Reshaping a nanobody against a Mannheimia SH3 domain-containing protein

The target is an SH3 domain-containing protein from Mannheimia, or possibly one domain of it: MKLKITVDHKGEGAFPLFKQGSKIHLGKECDRYPNWFSCEIAGYTTYVPRHFVAQGKLLCDYNPTELAVKKDEIVNLIELCYGWAIVERDKDVGWLPCDILISNI

The starting binder is a 122-residue nanobody: QVQLQESGGGSVQAGGSLTLSCAASGYTLSYRTMGWFRQAPGKENEGVAAISYLGSLITYADSVKGRFTISRDNAKDTVYLRMNSLKPEDTAIYYCASWYSYDLEVERVDYWGQGTQVTVSS

The predicted pose of the binder on its target:
Amino acid sequence: MKLKITVDHKGEGAFPLFKQGSKIHLGKECDRYPNWFSCEIAGYTTYVPRHFVAQGKLLCDYNPTELAVKKDEIVNLIELCYGWAIVERDKDVGWLPCDILISNI
Amino acid sequence: QVQLQESGGGSVQAGGSLTLSCAASGYTLSYRTMGWFRQAPGKENEGVAAISYLGSLITYADSVKGRFTISRDNAKDTVYLRMNSLKPEDTAIYYCASWYSYDLEVERVDYWGQGTQVTVSS
């Protein structure tokens, strides 16, 4: 599915790929994005979807890095997760909030 | 290098069931869509089913909808295709495939398995 960007997004964070089974400490739920929790993992502070974590460990591989995009760029949808999407643009993969994405017919 | 190995193919009577498995090795499946394509003799390669890395997006070809179920186990780097109510028209070589986008399109596939034969007799 091709999606169009509706507003510039700078993208924040440059994170490594965190592997399934990595130790992770959950903090508080994000006010703006329900089901996203602050966390500490491998010396980084970021956010993680609630269903990615059980018993203090990651249940799947996770890279929270956001994609930097400009308005009207086209991206390919990979995944949807609690109001965010994983998207692809020319081999670059990253997260974007769904509220800046529209279907590109 | 990603390697995809299918298993579970074989012969079955119409109305029967089979489950295909595809084990990935040599690379992580992180953020990759996994799926199944098939090619019957003299026919075009067609998409059968696809599942996103987290399972939030699942697609089926109309011809298999309601009969086939795709799933994945990321802990085992394995994707499954449970095929119920099999018809002679389902006879084909089934290929496991891996790519990034959700779309079930042959042109978007990055990695192919070797294929496994499924034969459904009357």
């Amino acid at each position: 599915m091709k999606l169009k960007i509706t507003v510039d997004h700078k993208g924040e964070g440059a994170f490594p790929l965190f592997k399934q089974g990595s130790k992770i400490h959950l903090g508080k739920e994000c006010d703006r994005y329900p089901n996203w929790f602050s966390c500490e993992i491998a010396g980084y502070t970021t956010y993680v979807p609630r269903h990615f974590v059980a018993q203090g460990k990651l249940l799947c591989d996770y890279n929270p890095t956001e994609l930097a995009v400009k308005k009207d760029e086209i991206v390919n949808l990979i995944e949807l997760c609690y109001g965010w999407a994983i998207v692809e643009r020319d081999k670059d993969v990253g997260w974007l909030p769904c509220d800046i994405l529209i279907s590109n017919i | 290098q990603v390697q995809l190995q299918e298993s579970g193919g074989g012969s079955v009577q119409a109305g029967g069931s089979l489950t295909l498995s595809c084990a990935a090795s040599g690379y992580t499946l992180s953020y990759r869509t996994m799926g199944w394509f098939r090619q019957a003799p003299g026919k075009e390669n067609e998409g059968v089913a696809a599942i996103s890395y987290l399972g939030s997006l699942i697609t089926y070809a109309d011809s298999v909808k309601g009969r086939f179920t795709i799933s994945r186990d990321n802990a085992k780097d394995t994707v499954y295709l449970r095929m119920n109510s099999l018809k002679p028209e389902d006879t084909a070589i089934y290929y496991c495939a891996s790519w990034y986008s959700y779309d079930l399109e042959v042109e978007r596939v990055d990695y192919w398995g070797q294929g496994t034969q499924v034969t459904v007799s009357s």

The site centres on a target strand carrying L77, I78 and E79. The binder's CDR2 loop gathers around target E79, CDR1 reaches the target loop bearing D61 and N63, and CDR3 lies by target M1, L77 and E88. Numbering is sequential along each chain and follows no antibody scheme. All structures and binding effects here come from computation, not measurement.

1. What does S52F/L57V do to the starting design? It becomes far less likely to bind, by the model. Binder S52 originally hydrogen-bonds to target E79, while binder L57 rests against target L77 and E79. The variant cannot be placed reliably, so its contacts are unknown. A bulky ring replacing the serine may crowd the glutamate, but the shorter valine could also contribute.

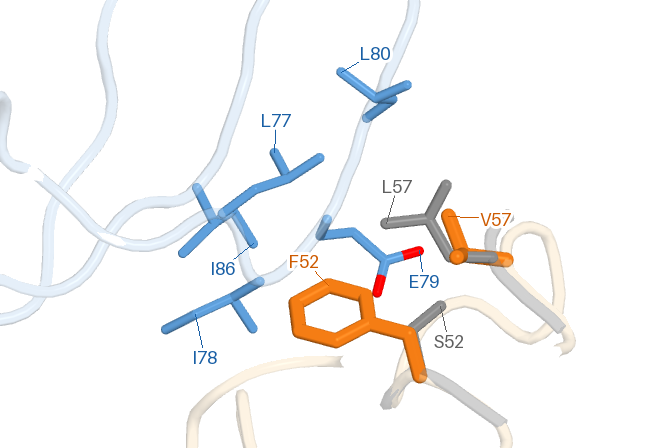
S52F/L57V is laid onto the earlier design's pose near target L77 and E79, with old side chains gray, new ones orange and target residues blue. Dashes in these pictures mark polar contacts in a single prediction; some don't hold up in repeat predictions, and the text doesn't count them.

2. How does the starting design respond to Y53W/Y100R? Computed binding goes up, and this becomes the running best. Binder W53 gives up the tyrosine's hydrogen bond to the target D61 backbone, but covers target F52 and I86 as well as C60. Binder R100 keeps the packing against target I78, E88 and V93 and adds a salt bridge to E88. The broader ring, the charge pair or both may account for the gain.

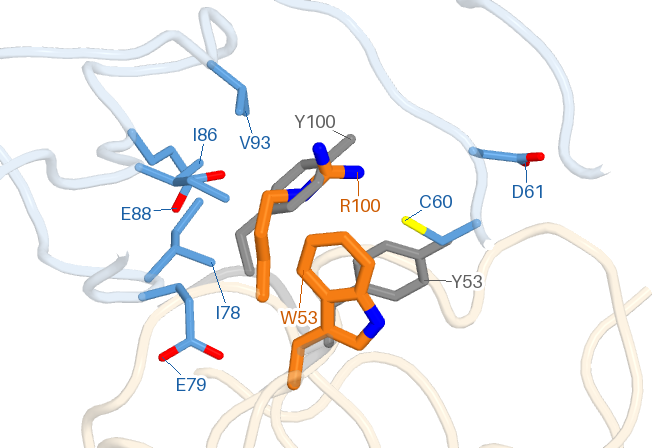
Y53W/Y100R is shown with target C60, D61, I78, I86, E88 and V93.

3. What about L54R, beside the target's acidic E79? It is expected to reduce affinity and is set aside. The arginine still touches target F52 and E79 and keeps the backbone hydrogen bond to E79, but forms no salt bridge and loses leucine's contact with target C81. A compact hydrophobic side chain seems to fit better, despite the nearby charge.

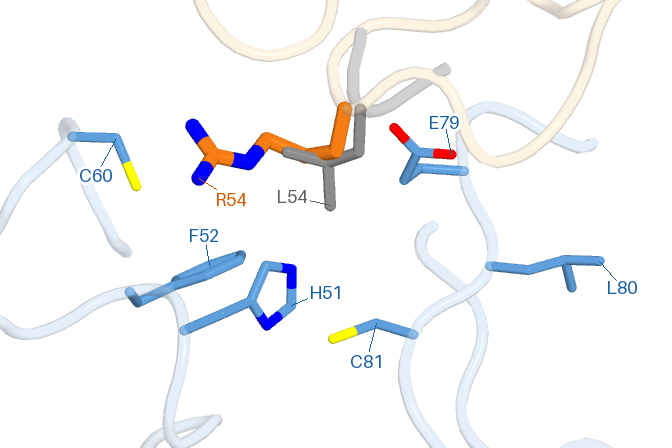
L54R is shown with target F52, E79 and C81.

4. What follows from Y102R in CDR3? The variant is expected to be a much weaker binder and is dropped. Binder Y102 pairs backbone to backbone with target L77, and with arginine no dependable arrangement of the complex emerges. That backbone bond needs no particular side chain, so the contacts leave the loss unexplained.

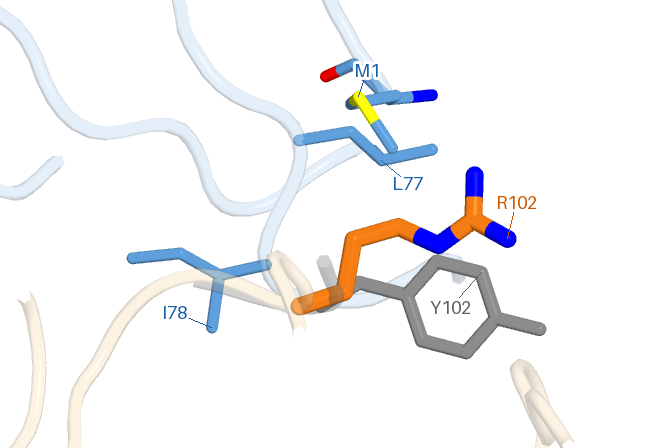
Y102R appears beside target M1, L77 and I78.

5. What does the extra methyl group of S101T do? It is expected to enhance affinity and is carried forward. Binder S101 only grazes the target, whereas threonine settles against target N76 and E88. This closer fit apparently outweighs the loss of hydrogen bonds from binder D103 to the target M1 backbone and from binder R108 to target N76.

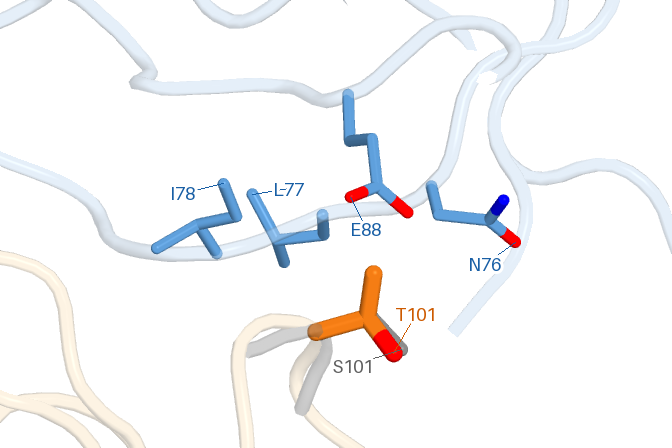
S101T is shown with target N76, L77, I78 and E88.

6. How does W53H/L57I fare? Computed binding goes down sharply, leaving the running best unchanged. Binder H53 keeps the backbone hydrogen bond to target E79 but loses the packing against target F52, C60 and I86. Binder I57 retains target L77 and L80 and adds E79. The smaller, more polar ring is the likelier cause, although neither substitution is tested alone.

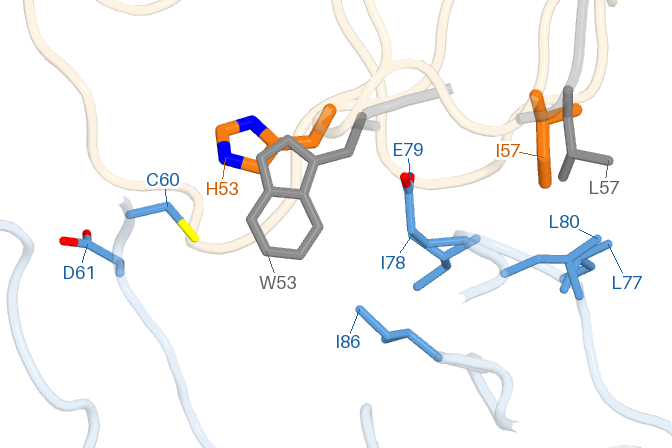
W53H/L57I appears among target C60, L77, E79, L80 and I86.

7. What happens when Y27F/Y102F removes these tyrosines' hydroxyls? The design is more likely to bind, by the model, and becomes the running best. Binder position 27 has no lasting target contact before or after, and position 102 keeps its backbone pairing with target M1 and L77. Binder T28 gains a hydrogen bond to target D61, perhaps through a shift in CDR1, but the contacts do not reveal which substitution helps.

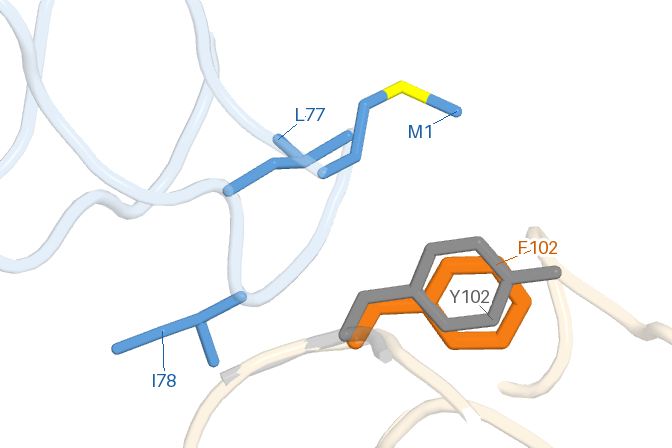
Y102F is shown with target M1, L77 and I78.

8. What comes of enlarging a CDR1 ring with Y31W? It is expected to reduce affinity, so tyrosine stays. Binder Y31 lies against target Y62, I86 and V93 and hydrogen-bonds to the N63 backbone. Tryptophan keeps target I86 but trades the rest for F52, W95 and the D61 backbone. Binder T28 and S30 lose their hold on target D61, suggesting that the larger ring disturbs its own loop.

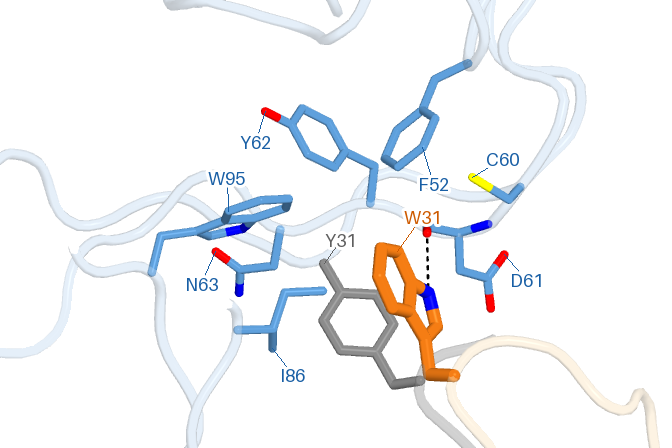
Y31W appears among target F52, D61, Y62, N63, I86 and W95.

9. Where does R100K/F102D lead? It gives what is expected to be a much weaker binder, and is not kept. Binder K100 preserves the salt bridge to target E88 but loses arginine's packing against target I78 and V93. Binder D102 touches target M1 and L77, putting a charge beside hydrophobic side chains. Either change could be costly, and the salt bridge does not rescue the pair.

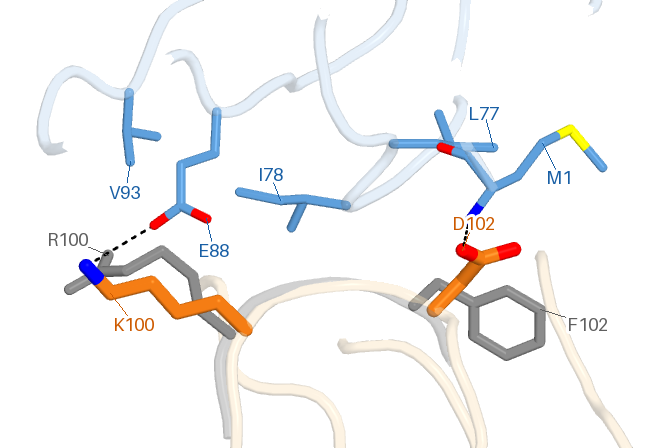
R100K/F102D is shown with target M1, L77, I78, E88 and V93.

10. What is the effect of W53M/R100T? Computed binding goes down, and the running best stands. Binder M53 reaches target F52 and C60 but no longer I86. Binder T100 touches target I78 but loses V93 and the salt bridge to E88. Both replacements cover less of the target, which plausibly explains their joint result.

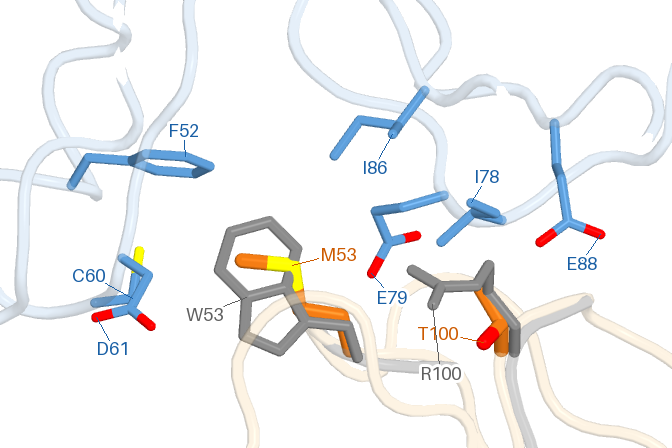
W53M/R100T appears with target F52, C60, I78, I86 and E88.

11. How does S52G/L57F compare? It is far less likely to bind, by the model, and is discarded. Glycine removes the hydrogen bond from binder S52 to target E79 and may loosen CDR2. Binder F57 adds target M1 to its contacts with L77 and L80, and binder W53 and S56 gain contacts with target E79. These additions apparently fail to offset the missing serine, or the new ring carries a cost of its own.

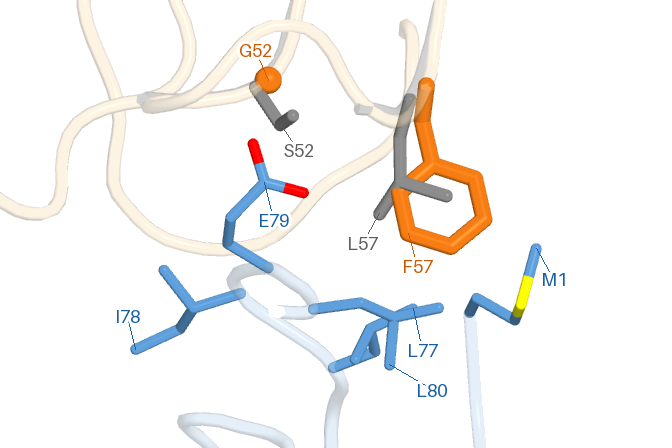
S52G/L57F is shown with target M1, L77, E79 and L80.

12. What does S56N do in the same loop? Computed binding stays about the same, and serine is retained. Binder N56 keeps the hydrogen bond to the target L80 backbone but loses the one to E79, while binder L57 gains contact with that glutamate. The lost bond therefore looks dispensable, or is offset by the new packing.

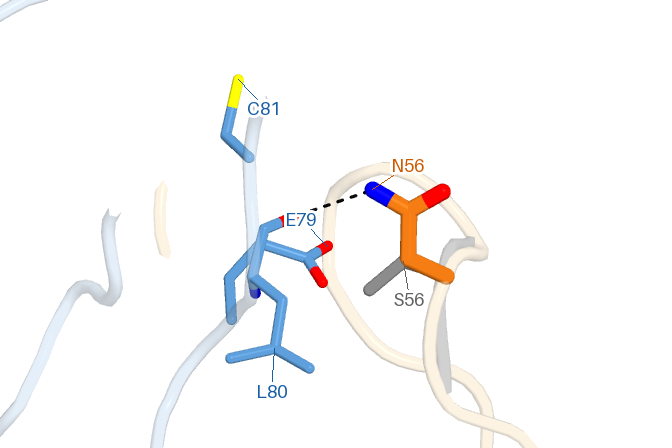
S56N appears beside target E79, L80 and C81.

13. What results from G55Y/R100V? The pair is expected to reduce affinity and is left behind. Binder position 55 hardly meets target E79 as either glycine or tyrosine. Binder V100, like the earlier threonine, keeps target I78 but loses V93 and the E88 salt bridge. This points toward position 100, though replacing a loop glycine could also introduce strain.

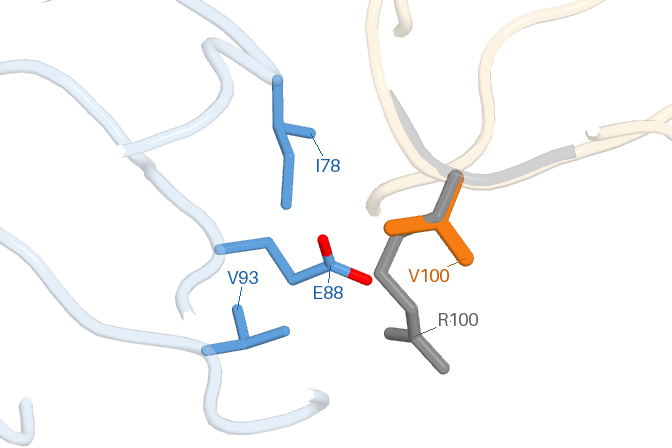
R100V is shown with target I78, E88 and V93.

14. What if Y31A/T33L moves bulk along CDR1? The design is expected to be a weaker binder and is not adopted. Binder L33 rests on target I78, which threonine only brushes. Binder A31, however, gives up the packing against target Y62, I86 and V93 and the hydrogen bond to the N63 backbone. The new contact seems insufficient to replace the tyrosine.

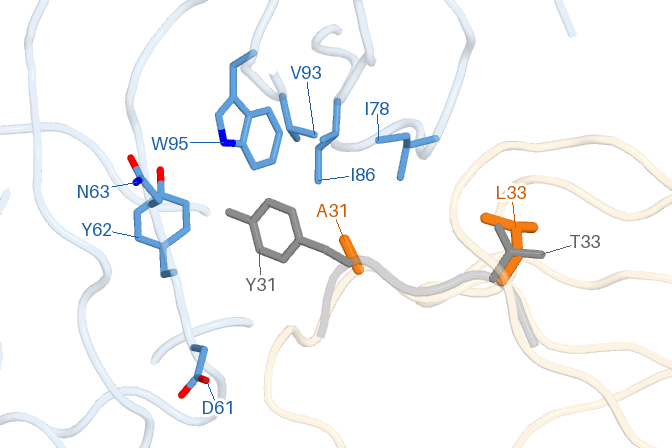
Y31A/T33L appears among target Y62, N63, I78, I86 and V93.

15. How does W53Y/T101L turn out? Computed binding goes down steeply, so neither substitution is kept. Binder Y53 retains target C60 but loses F52 and I86. Binder L101 touches target N76 and E88, as threonine does. Binder T28 and Y31 also lose hydrogen bonds to the target, so the narrower ring, the bulkier leucine or both may unsettle the wider interface.

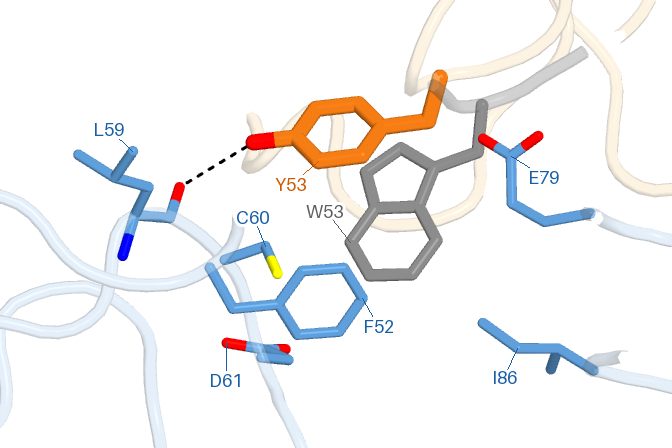
W53Y is shown with target F52, C60, E79 and I86.

16. What does L54F/F102Y bring? It is expected to reduce affinity greatly, and the running best holds. Binder F54 exchanges target C81 for C60, while binder Y102 keeps its backbone pairing and adds packing against target M1. Binder S30 loses contact with target D61. Since earlier designs accommodate Y102, the ring at 54 is the stronger suspect, though its share is not isolated.

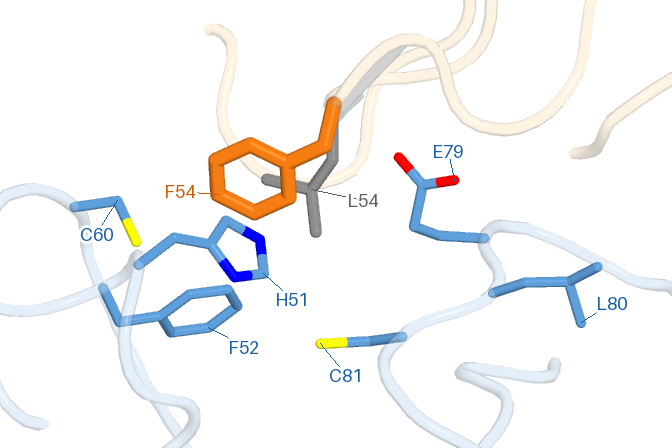
L54F appears with target F52, C60, E79 and C81.

The overall best is the design from round 7, carrying Y27F/Y53W/Y100R/S101T/Y102F, and it is expected to be a much stronger binder than the start. Its interface is predicted with confidence, and its sequence is: QVQLQESGGGSVQAGGSLTLSCAASGFTLSYRTMGWFRQAPGKENEGVAAISWLGSLITYADSVKGRFTISRDNAKDTVYLRMNSLKPEDTAIYYCASWRTFDLEVERVDYWGQGTQVTVSS

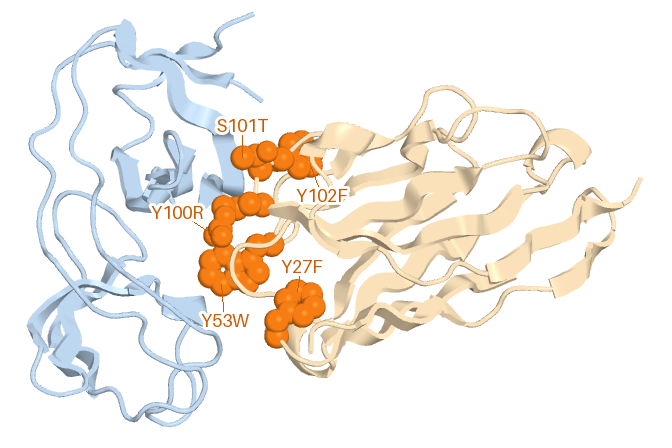
The whole final complex shows the target in pale blue and the binder in pale orange, with side chains that differ from the start as orange spheres.

What does this target want from a binder? In CDR2, the predictions favor a small hydrogen-bonding serine at 52 facing target E79, a broad tryptophan at 53 spanning target F52, C60 and I86, and a leucine at 54 reaching target C81. Binder position 56 accepts serine or asparagine. Binder L57 covers target L77 and L80, though it is never varied alone. In CDR1, they favor tyrosine at 31, combining ring packing with a hydrogen bond to the target N63 backbone, while binder T28 and S30 hold target D61.

In CDR3, the predictions favor arginine at 100, which both pairs with target E88 and lies across I78 and V93, and threonine at 101 against target N76 and E88. Phenylalanine, introduced together with binder F27, is favored at 102, where the backbone pairs with target M1 and L77.

The clearest things to avoid are arginine at binder 54 or 102 and tryptophan at 31, each of which lowers computed binding alone. Paired substitutions also argue, less directly, against replacing binder S52, shrinking 31, 53 or 100, adding bulk at 54 or 101, and placing an acid at 102.